# Antibody Fv designs against a FinO-like protein

Target, a bacterial fertility inhibition FinO-like protein: MPKTLGKLEVNIKINELPNWVESIKNSRQQFYINADGQIVRMKVRNKTWQKLLQANEKYPEWVASITGKMGHHIKNGFELLEPAIQVYEKNSKEANAS

Starting antibody Fv: VH: EVKLQESGPGLVAPSQSLSITCTVSGFSLTDYDVNWVRQPPGKGLEWLGMIRGDGDTAYNSALKSRLSISKDNSKSQVFLKMNSLQTDDTARYYCARIPLYPDSNDPTYWGQGTSVTVSS VL: DIELTQSPASLAVSLGQRATISCRASKSLLRNGINSLFWYQQKPGQPPKLLIYLASYRVSGVPDRFWGSGSGTDFTLNIHPVEEEDAATYYCQHRYYGSATFGAGTKLEIK

The two are predicted to dock like this:
Amino acid sequence: MPKTLGKLEVNIKINELPNWVESIKNSRQQFYINADGQIVRMKVRNKTWQKLLQANEKYPEWVASITGKMGHHIKNGFELLEPAIQVYEKNSKEANAS
Amino acid sequence: EVKLQESGPGLVAPSQSLSITCTVSGFSLTDYDVNWVRQPPGKGLEWLGMIRGDGDTAYNSALKSRLSISKDNSKSQVFLKMNSLQTDDTARYYCARIPLYPDSNDPTYWGQGTSVTVSS
Amino acid sequence: DIELTQSPASLAVSLGQRATISCRASKSLLRNGINSLFWYQQKPGQPPKLLIYLASYRVSGVPDRFWGSGSGTDFTLNIHPVEEEDAATYYCQHRYYGSATFGAGTKLEIK
């Protein structure tokens, strides 16, 4: 075992809705994305899912930045734990980046 | 054990309404989405709509004006209602639980379907 | 709305040969790197059985002789070697939030 400790964090960007979302317990929605060849499953509150839907209706182009922790292995990927999603209009964010 | 069972009227006259009940067991309707699919005799599958765990619904756009899906979580029942039936609504009607990412622990489940004939 | 066009409408294949069934979508099904395309098998008098999910992943218990390929708008289901029990109708399906669509089906017969 290496003695050097590290902290693994995940940051994923998407610019379109997942193809499908599933209801699960505790007023949550579950969906899947392909992040660079990895299937990533995440469970979000219904309010978070509604933010994605609203952004997709409102903006012709948008980006969602998704952060979280790598969880258990699933077939061809992993579950993202503690997902946090920030959504913004694409051109406004990219125009302001240094 | 997960099961879905459809129950419907069998024979319905044109212009009347269809009501079909899907009774489920082995899972809670608050935890899973349920889909409705029909198949006319000798023809292909047609998705009708769905009801989500939270009660939100979605419908086939071509049929939306005639369809209503609801449920009673405490009775483990999902209801399909279709108005203004015509003879081309004759079909076998299924309810199903169809996960997006199925695996050995979350397979698809279909009822056996119930046959509905629309005829005078 | 997305239309799915299956071809051929029917085919007859000898035992041990390859069957190839096509599904073409009117718009790309690729979103976030995922193709939301599904393949079902249906035998007479039975509900449909899911074989392939997300274009290319085999459902547990489905034999290796079934495989899906393709991306975007053009997808195929392959069966090789074809066995007698494979006589059935095969449907592709697309799912998107708030809707789902089946193809018209392809009937496979063993000659």

The site centred on the target's loop from Glu16 to Val21 and the strand that follows it, with Tyr32 to Asn34, Ile39, Trp49, Lys75 and Asn76 around them. Every verdict on binding came from a predicted interface, so structures and outcomes alike were computed, not measured.

Numbering is sequential along each chain and follows no antibody scheme. Binder residues are labelled heavy-chain or light-chain, and unlabelled residues belong to the target. Each candidate was built on the best design so far, called the template, and compared with it.

## Candidate 1

Heavy-chain M50A + P99G with light-chain S99R underperformed in silico. Heavy-chain Met50 had packed on Trp20, while heavy-chain Pro99 grazed Glu22 and light-chain Ser99 grazed Trp20. No reliable pose emerged. Alanine may have left Trp20 less covered, and glycine may have loosened CDR-H3.

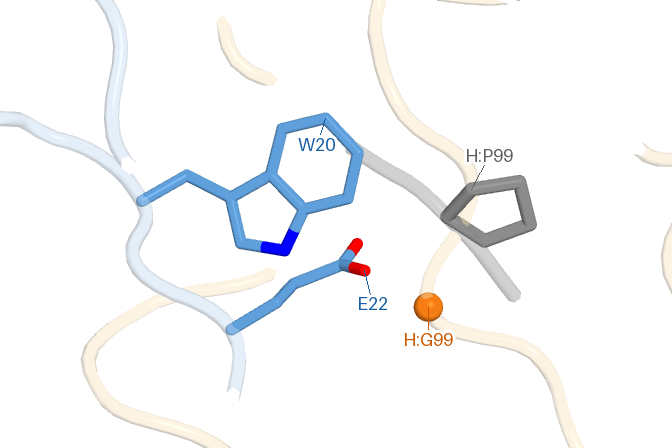
Heavy-chain P99G near the target's Trp20 and Glu22, with the old side chain gray, the new one orange and target residues blue. These views use one predicted model apiece and draw its polar contacts as dashes; the description keeps to bonds found in a majority of the models.

## Candidate 2

With light-chain N32D + Y57V + R95N, the modelled interaction got weaker. Light-chain Asn32 had hydrogen-bonded to the backbone of Glu16 and Leu17, while light-chain Tyr57 lay against Asn76 and light-chain Arg95 against Trp20. The new complex could not be placed confidently. Aspartate lacks asparagine's side-chain donor and brings negative charge near Glu16, a plausible cost.

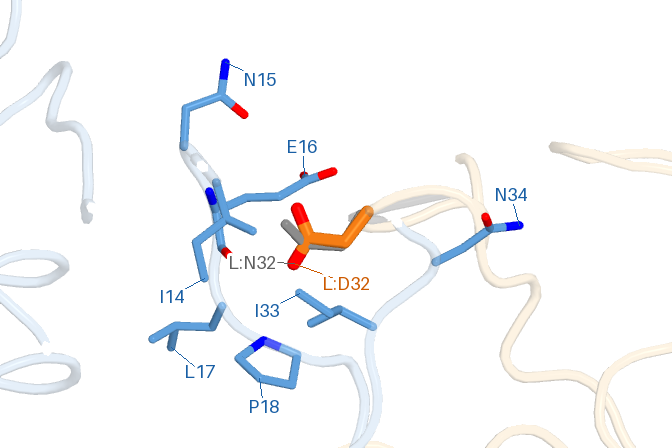
Light-chain N32D, overlaid on the earlier pose, beside the target's Ile14, Glu16, Leu17 and Asn34.

## Candidate 3

Heavy-chain Y101F with light-chain Y53Q + Y96N fell short of the template in silico. Heavy-chain Tyr101 had packed on Tyr32 and Ile39 and hydrogen-bonded to the Lys75 backbone. Light-chain Tyr53 had brushed Lys75, and light-chain Tyr96 had rested on Asn19. Phenylalanine lacks the hydroxyl for that hydrogen bond, but with an uncertain pose the cause stayed open.

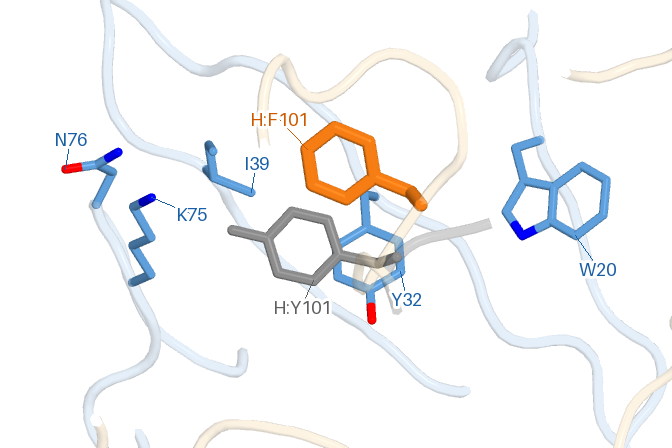
Heavy-chain Y101F among the target's Tyr32, Ile39, Lys75 and Asn76.

## Candidate 4

Light-chain G33W + Y57N + Y97A weakened the modelled interaction. The backbone of light-chain Gly33 had bonded to Asn34, light-chain Tyr57 had met Asn76, and light-chain Tyr97 had covered Val21, Trp49 and Leu53. No dependable pose remained. Tryptophan may have crowded CDR-L1, and alanine was probably too small for that hydrophobic patch.

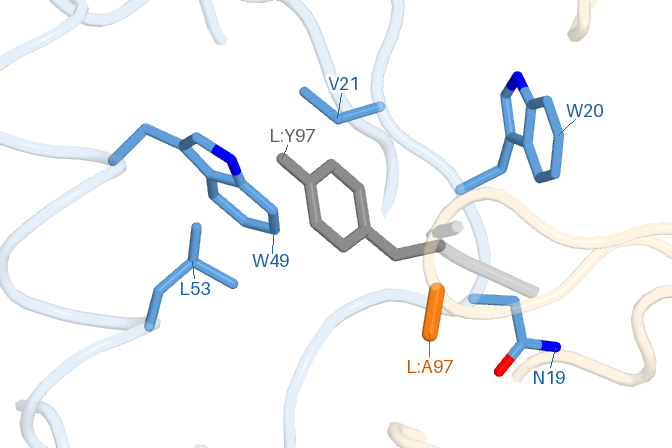
Light-chain Y97A, superimposed on the earlier pose, facing the target's Val21, Trp49 and Leu53.

## Candidate 5

Heavy-chain D31Q with light-chain L30E + Y53I underperformed in silico. Heavy-chain Asp31 had packed on Lys25, light-chain Leu30 had no steady contact, and light-chain Tyr53 had only skimmed Lys75. The new pose was unresolved. Removing an acid beside Lys25 could have cost some attraction, though these sparse contacts explained little.

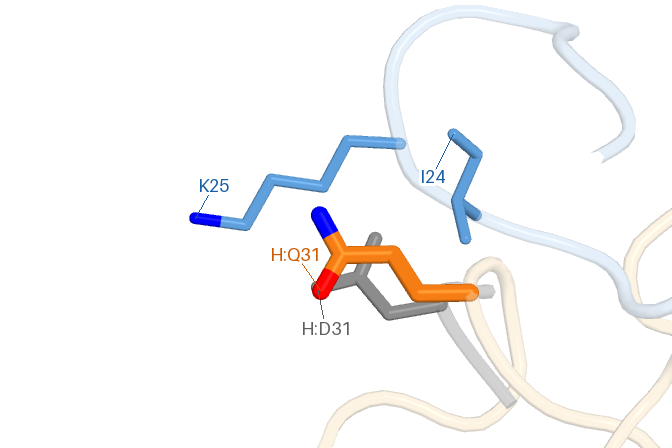
Heavy-chain D31Q, placed on the earlier pose, next to the target's Ile24 and Lys25.

## Candidate 6

Heavy-chain L100F with light-chain Y97L + A100V outperformed the template in silico by a wide margin. Heavy-chain Phe100 kept leucine's packing on Trp20 and Tyr32 and its backbone bond to Glu22, and added packing on Asn19 and Glu22. Light-chain Val100 reached Trp20, where alanine had made no steady contact.

Light-chain Leu97 retained the backbone bond with Asn19 and the packing on Val21 and Trp49. It gave up Leu53 but settled against Leu17, Asn19 and Trp20. Elsewhere, heavy-chain Tyr101 gained a hydrogen bond to Asn76.

All three new side chains touched Trp20, suggesting that a fuller nonpolar enclosure of its ring helped, although their shares could not be separated. This candidate became the template.

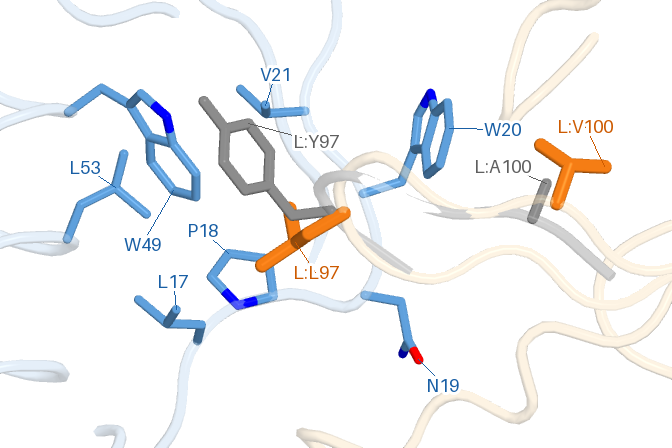
Light-chain Y97L + A100V around the target's Leu17, Asn19, Trp20, Val21 and Trp49.

## Candidate 7

The modelled interaction got much weaker with heavy-chain R52Y and light-chain Y53W + S60Y. Heavy-chain Arg52 had hydrogen-bonded to Ser23, Gln29 and the Val21 backbone. In this template light-chain Tyr53 bonded to Lys75, while light-chain Ser60 had no stable contact. No trustworthy pose was found. An aromatic ring probably could not reproduce arginine's spread of donors.

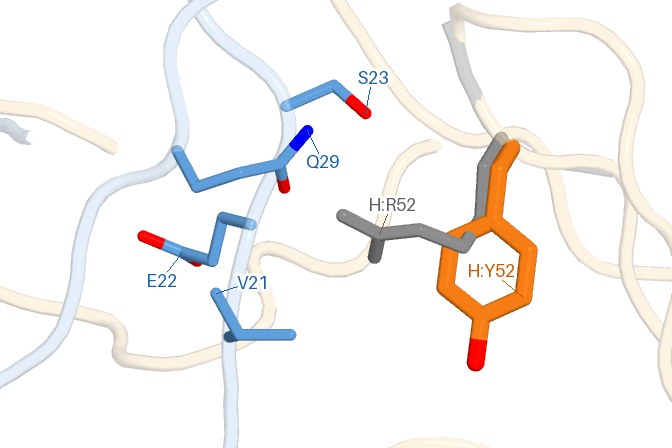
Heavy-chain R52Y, overlaid on the earlier pose, near the target's Val21, Ser23 and Gln29.

## Candidate 8

Light-chain L30A + R95M + S99N left the modelled interaction about the same, and the template was kept. Light-chain Met95 packed on Trp20 as arginine had, suggesting that a long, flexible side chain could serve without the charge. Light-chain Ala30 grazed Asn19 where leucine had grazed Glu16, and light-chain Asn99 stayed at the fringe of Trp20.

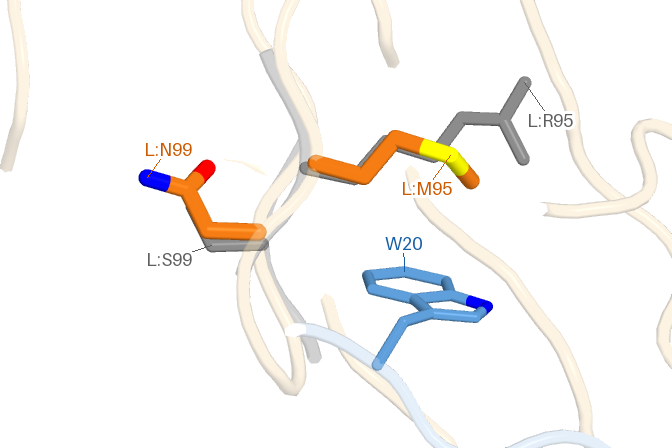
Light-chain R95M + S99N beside the target's Trp20.

## Candidate 9

Heavy-chain I98S with light-chain L97I + G98V underperformed badly in silico. The antibody took a different pose, in which light-chain Ile97 packed on Glu22 and had lost leucine's contacts, including the backbone bond with Asn19. Heavy-chain Ser98 and light-chain Val98 lost their predecessors' faint contacts with Glu22 and Trp20, respectively. Two adjacent residues branched close to the backbone may have distorted CDR-L3.

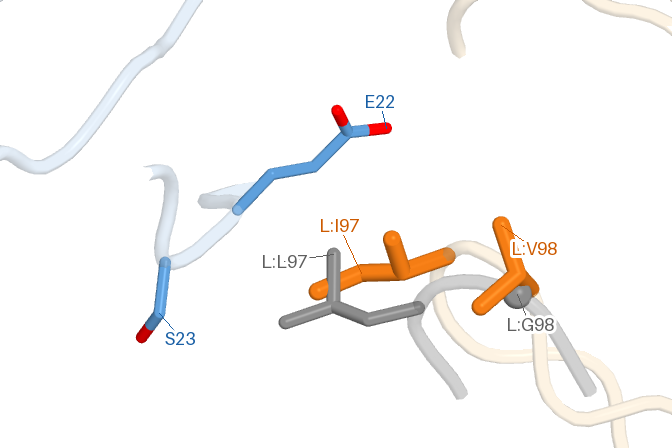
Light-chain L97I + G98V near the target's Glu22 and Ser23, with the old binder laid onto the new pose.

## Candidate 10

Light-chain Y53Q + R95L + L97M made the modelled interaction far weaker. The replacements removed the light-chain Tyr53 that bonded to Lys75 and altered two side chains lying on Trp20. No pose was predicted with confidence. Both CDR-L3 newcomers were hydrophobic, which hinted that shape mattered as well, though the framework change could also have been responsible.

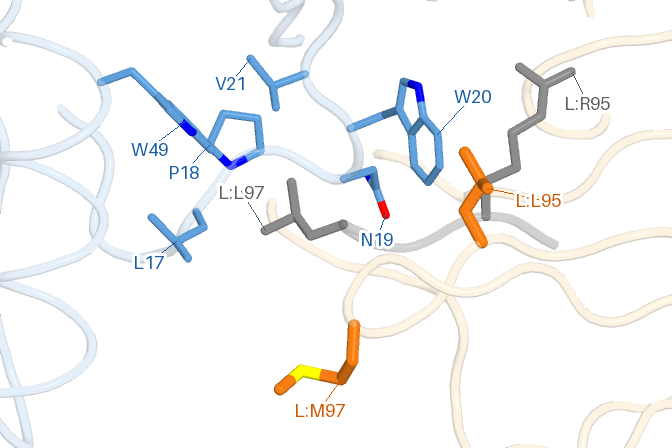
Light-chain L97M + R95L, superimposed on the earlier pose, by the target's Leu17, Trp20, Val21 and Trp49.

## Candidate 11

Heavy-chain R52L + G53N with light-chain L97F fell far behind the template in silico. Heavy-chain Arg52 and the backbone of heavy-chain Gly53 had both bonded to Ser23, and light-chain Leu97 had nestled among Leu17, Trp20, Val21 and Trp49. The binding mode became uncertain. Leucine cannot make arginine's hydrogen bonds, and a flat ring may have fitted the patch less closely than leucine.

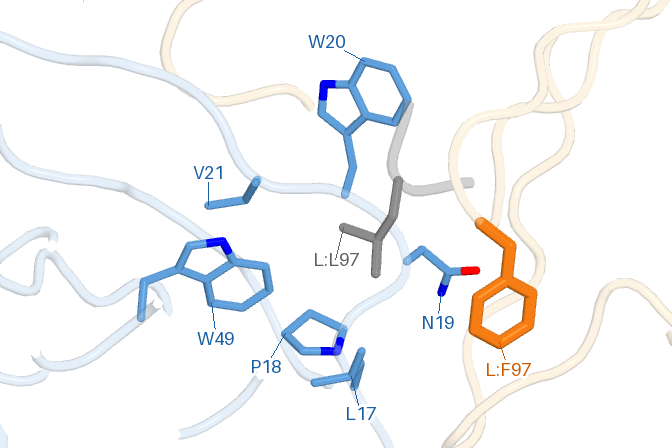
Light-chain L97F, placed on the earlier pose, against the target's Leu17, Trp20, Val21 and Trp49.

## Candidate 12

For heavy-chain R52W with light-chain N35E + R95Y, the modelled interaction weakened sharply. Rigid rings replaced heavy-chain Arg52, which had bonded to Val21, Ser23 and Gln29, and light-chain Arg95, which had lain on Trp20. Light-chain Asn35 had made no lasting contact. No convincing pose formed, possibly through lost hydrogen bonds or crowding.

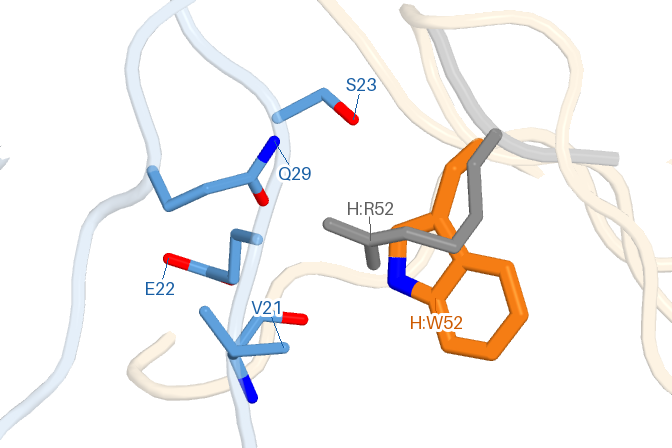
Heavy-chain R52W, overlaid on the earlier pose, beside the target's Val21, Ser23 and Gln29.

## Candidate 13

Heavy-chain D33E with light-chain R31Y + V100S greatly underperformed in silico. Heavy-chain Asp33 had bonded to both the side chain and backbone of Ser23, light-chain Arg31 had formed a salt bridge with Glu16, and light-chain Val100 had packed on Trp20. With no reliable pose, the longer acid, the lost charge and the smaller polar side chain all remained possible causes.

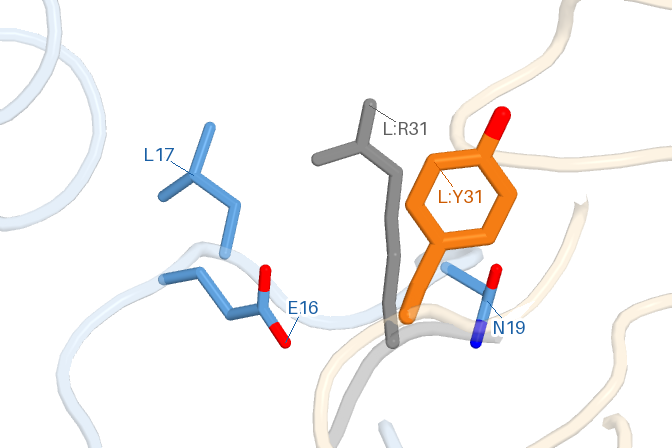
Light-chain R31Y, superimposed on the earlier pose, near the target's Glu16, Leu17 and Asn19.

## Candidate 14

Heavy-chain Y101V with light-chain I34V + L97P gave a much weaker modelled interaction. Heavy-chain Tyr101 had spanned Tyr32, Ile39, Lys75 and Asn76, and light-chain Ile34 had packed along Tyr32 to Asn34. The complex had no well-defined pose. The valines offered less reach, and proline lacks the backbone NH that light-chain Leu97 may have used to pair with Asn19.

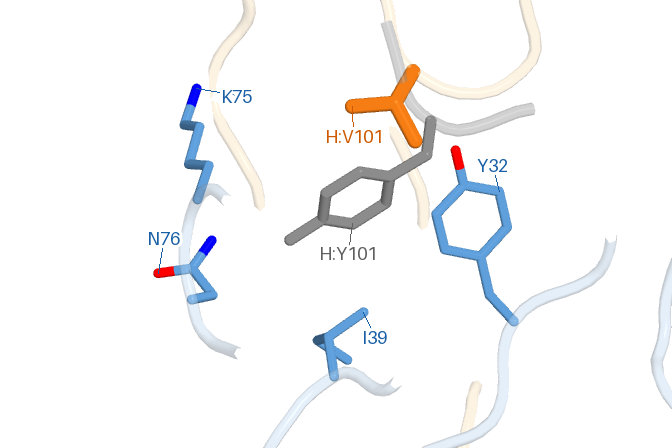
Heavy-chain Y101V, placed on the earlier pose, among the target's Tyr32, Ile39, Lys75 and Asn76.

## Candidate 15

Heavy-chain F100H with light-chain Y57F + S99T underperformed by a large margin in silico. Heavy-chain Phe100 had packed on Asn19, Trp20, Glu22 and Tyr32, light-chain Tyr57 had touched Asn76, and light-chain Ser99 had skimmed Trp20. No pose could be trusted. Histidine may have been too polar for a position that had accepted leucine and phenylalanine.

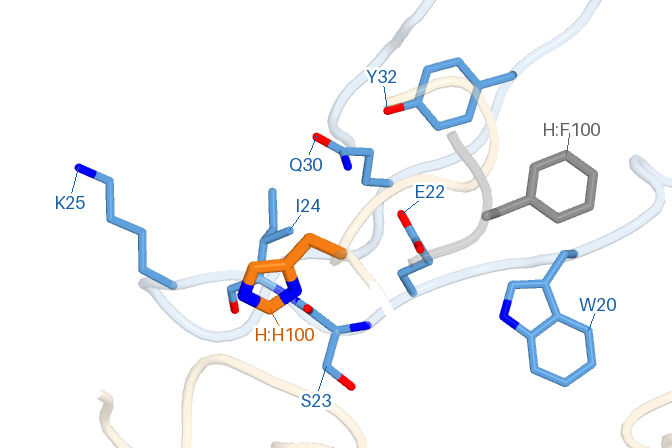
Heavy-chain F100H near the target's Trp20, Glu22 and Tyr32.

## Candidate 16

With heavy-chain N105T and light-chain N35D + Y96K, the modelled interaction got stronger. Heavy-chain position 105 and light-chain position 35 had no steady target contact before or after. Light-chain Lys96 only brushed Asn19 and Trp20, whereas tyrosine had packed on Asn19. Light-chain Arg31 gained a hydrogen bond to the Leu17 backbone.

The replaced residues' contacts did not explain the gain, which may have come from a slight repositioning of the loops. This candidate became the template.

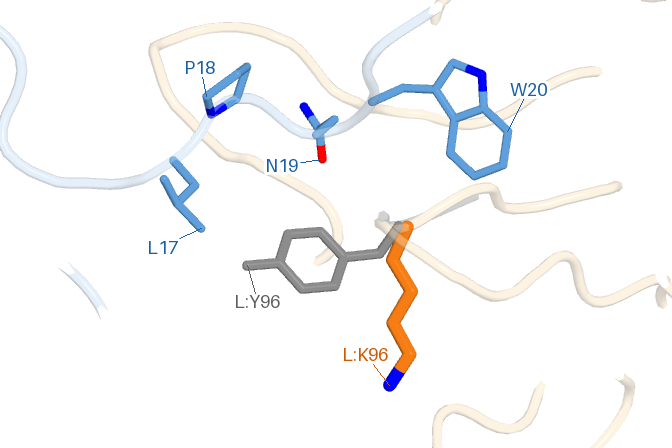
Light-chain Y96K beside the target's Asn19 and Trp20.

## Candidate 17

Heavy-chain R52W with light-chain K96D + L97Y underperformed heavily in silico. Heavy-chain Trp52 bonded to the Val21 backbone but lost arginine's bonds to Ser23 and Gln29. Light-chain Asp96 stayed as peripheral as lysine. Light-chain Tyr97 kept the Asn19 backbone bond and the packing on Val21 and Trp49, but no longer packed on Leu17, Asn19 or Trp20.

Light-chain Arg31 and light-chain Ile34 also lost their backbone bonds to Asn19, and the former lost its bond to Leu17. The grip on the target's loop thus appeared to loosen beyond the replaced positions.

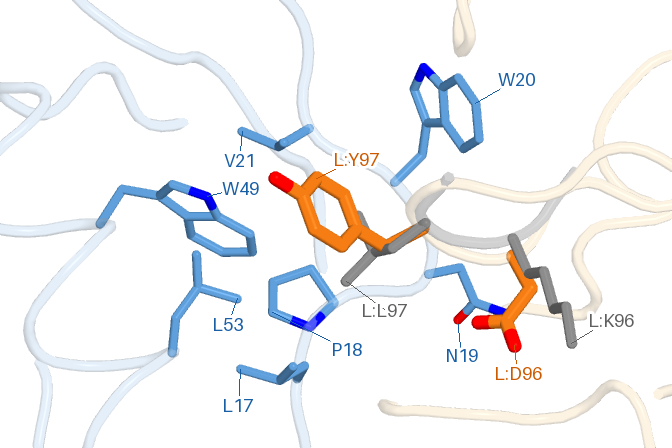
Light-chain L97Y + K96D by the target's Leu17, Asn19, Trp20, Val21 and Trp49.

## The final design

Candidate 16 was the best overall, carrying heavy-chain L100F + N105T and light-chain N35D + Y96K + Y97L + A100V. It far outperformed the starting antibody in silico, and its interface was predicted with confidence.

Final sequence: VH: EVKLQESGPGLVAPSQSLSITCTVSGFSLTDYDVNWVRQPPGKGLEWLGMIRGDGDTAYNSALKSRLSISKDNSKSQVFLKMNSLQTDDTARYYCARIPFYPDSTDPTYWGQGTSVTVSS VL: DIELTQSPASLAVSLGQRATISCRASKSLLRNGIDSLFWYQQKPGQPPKLLIYLASYRVSGVPDRFWGSGSGTDFTLNIHPVEEEDAATYYCQHRKLGSVTFGAGTKLEIK

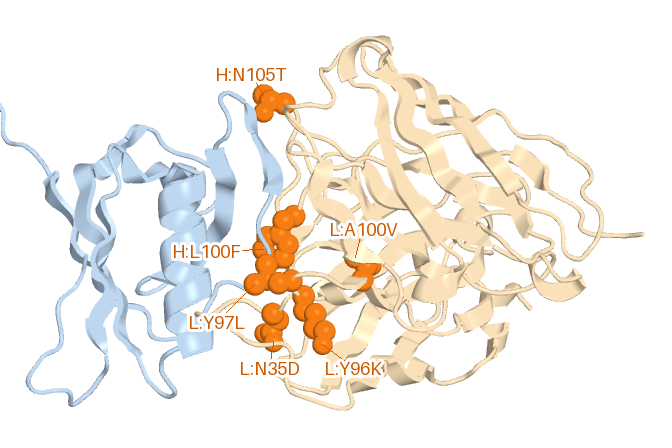
The final complex, with the target pale blue, the binder pale orange and side chains that differ from the start as orange spheres.

## What the predictions favored

The predictions favored close packing around the target's Trp20, with phenylalanine at heavy-chain 100, methionine at heavy-chain 50, valine at light-chain 100 and a long, flexible arginine or methionine at light-chain 95. Leucine at light-chain 97 extended that packing to Leu17, Val21 and Trp49.

Around this core, the favored designs made hydrogen bonds to the target's loop and strands. Light-chain Arg31, Asn32, Gly33 and Ile34 held Glu16, Leu17, Asn19 and Asn34 between them. Heavy-chain Asp33, Arg52 and Gly53 converged on Ser23, and heavy-chain Tyr101 combined ring packing on Tyr32 and Ile39 with a bond to the Lys75 backbone.

Since replacements always came in groups, the warnings apply to combinations. The predictions disfavored candidates that put an aromatic residue or leucine at heavy-chain 52, moved light-chain 97 away from leucine, removed the hydroxyl at heavy-chain 101, or made the Trp20 enclosure smaller or more polar. Peripheral positions such as light-chain 30, 35, 96 and 99 accepted some replacements and looked the safer places to vary.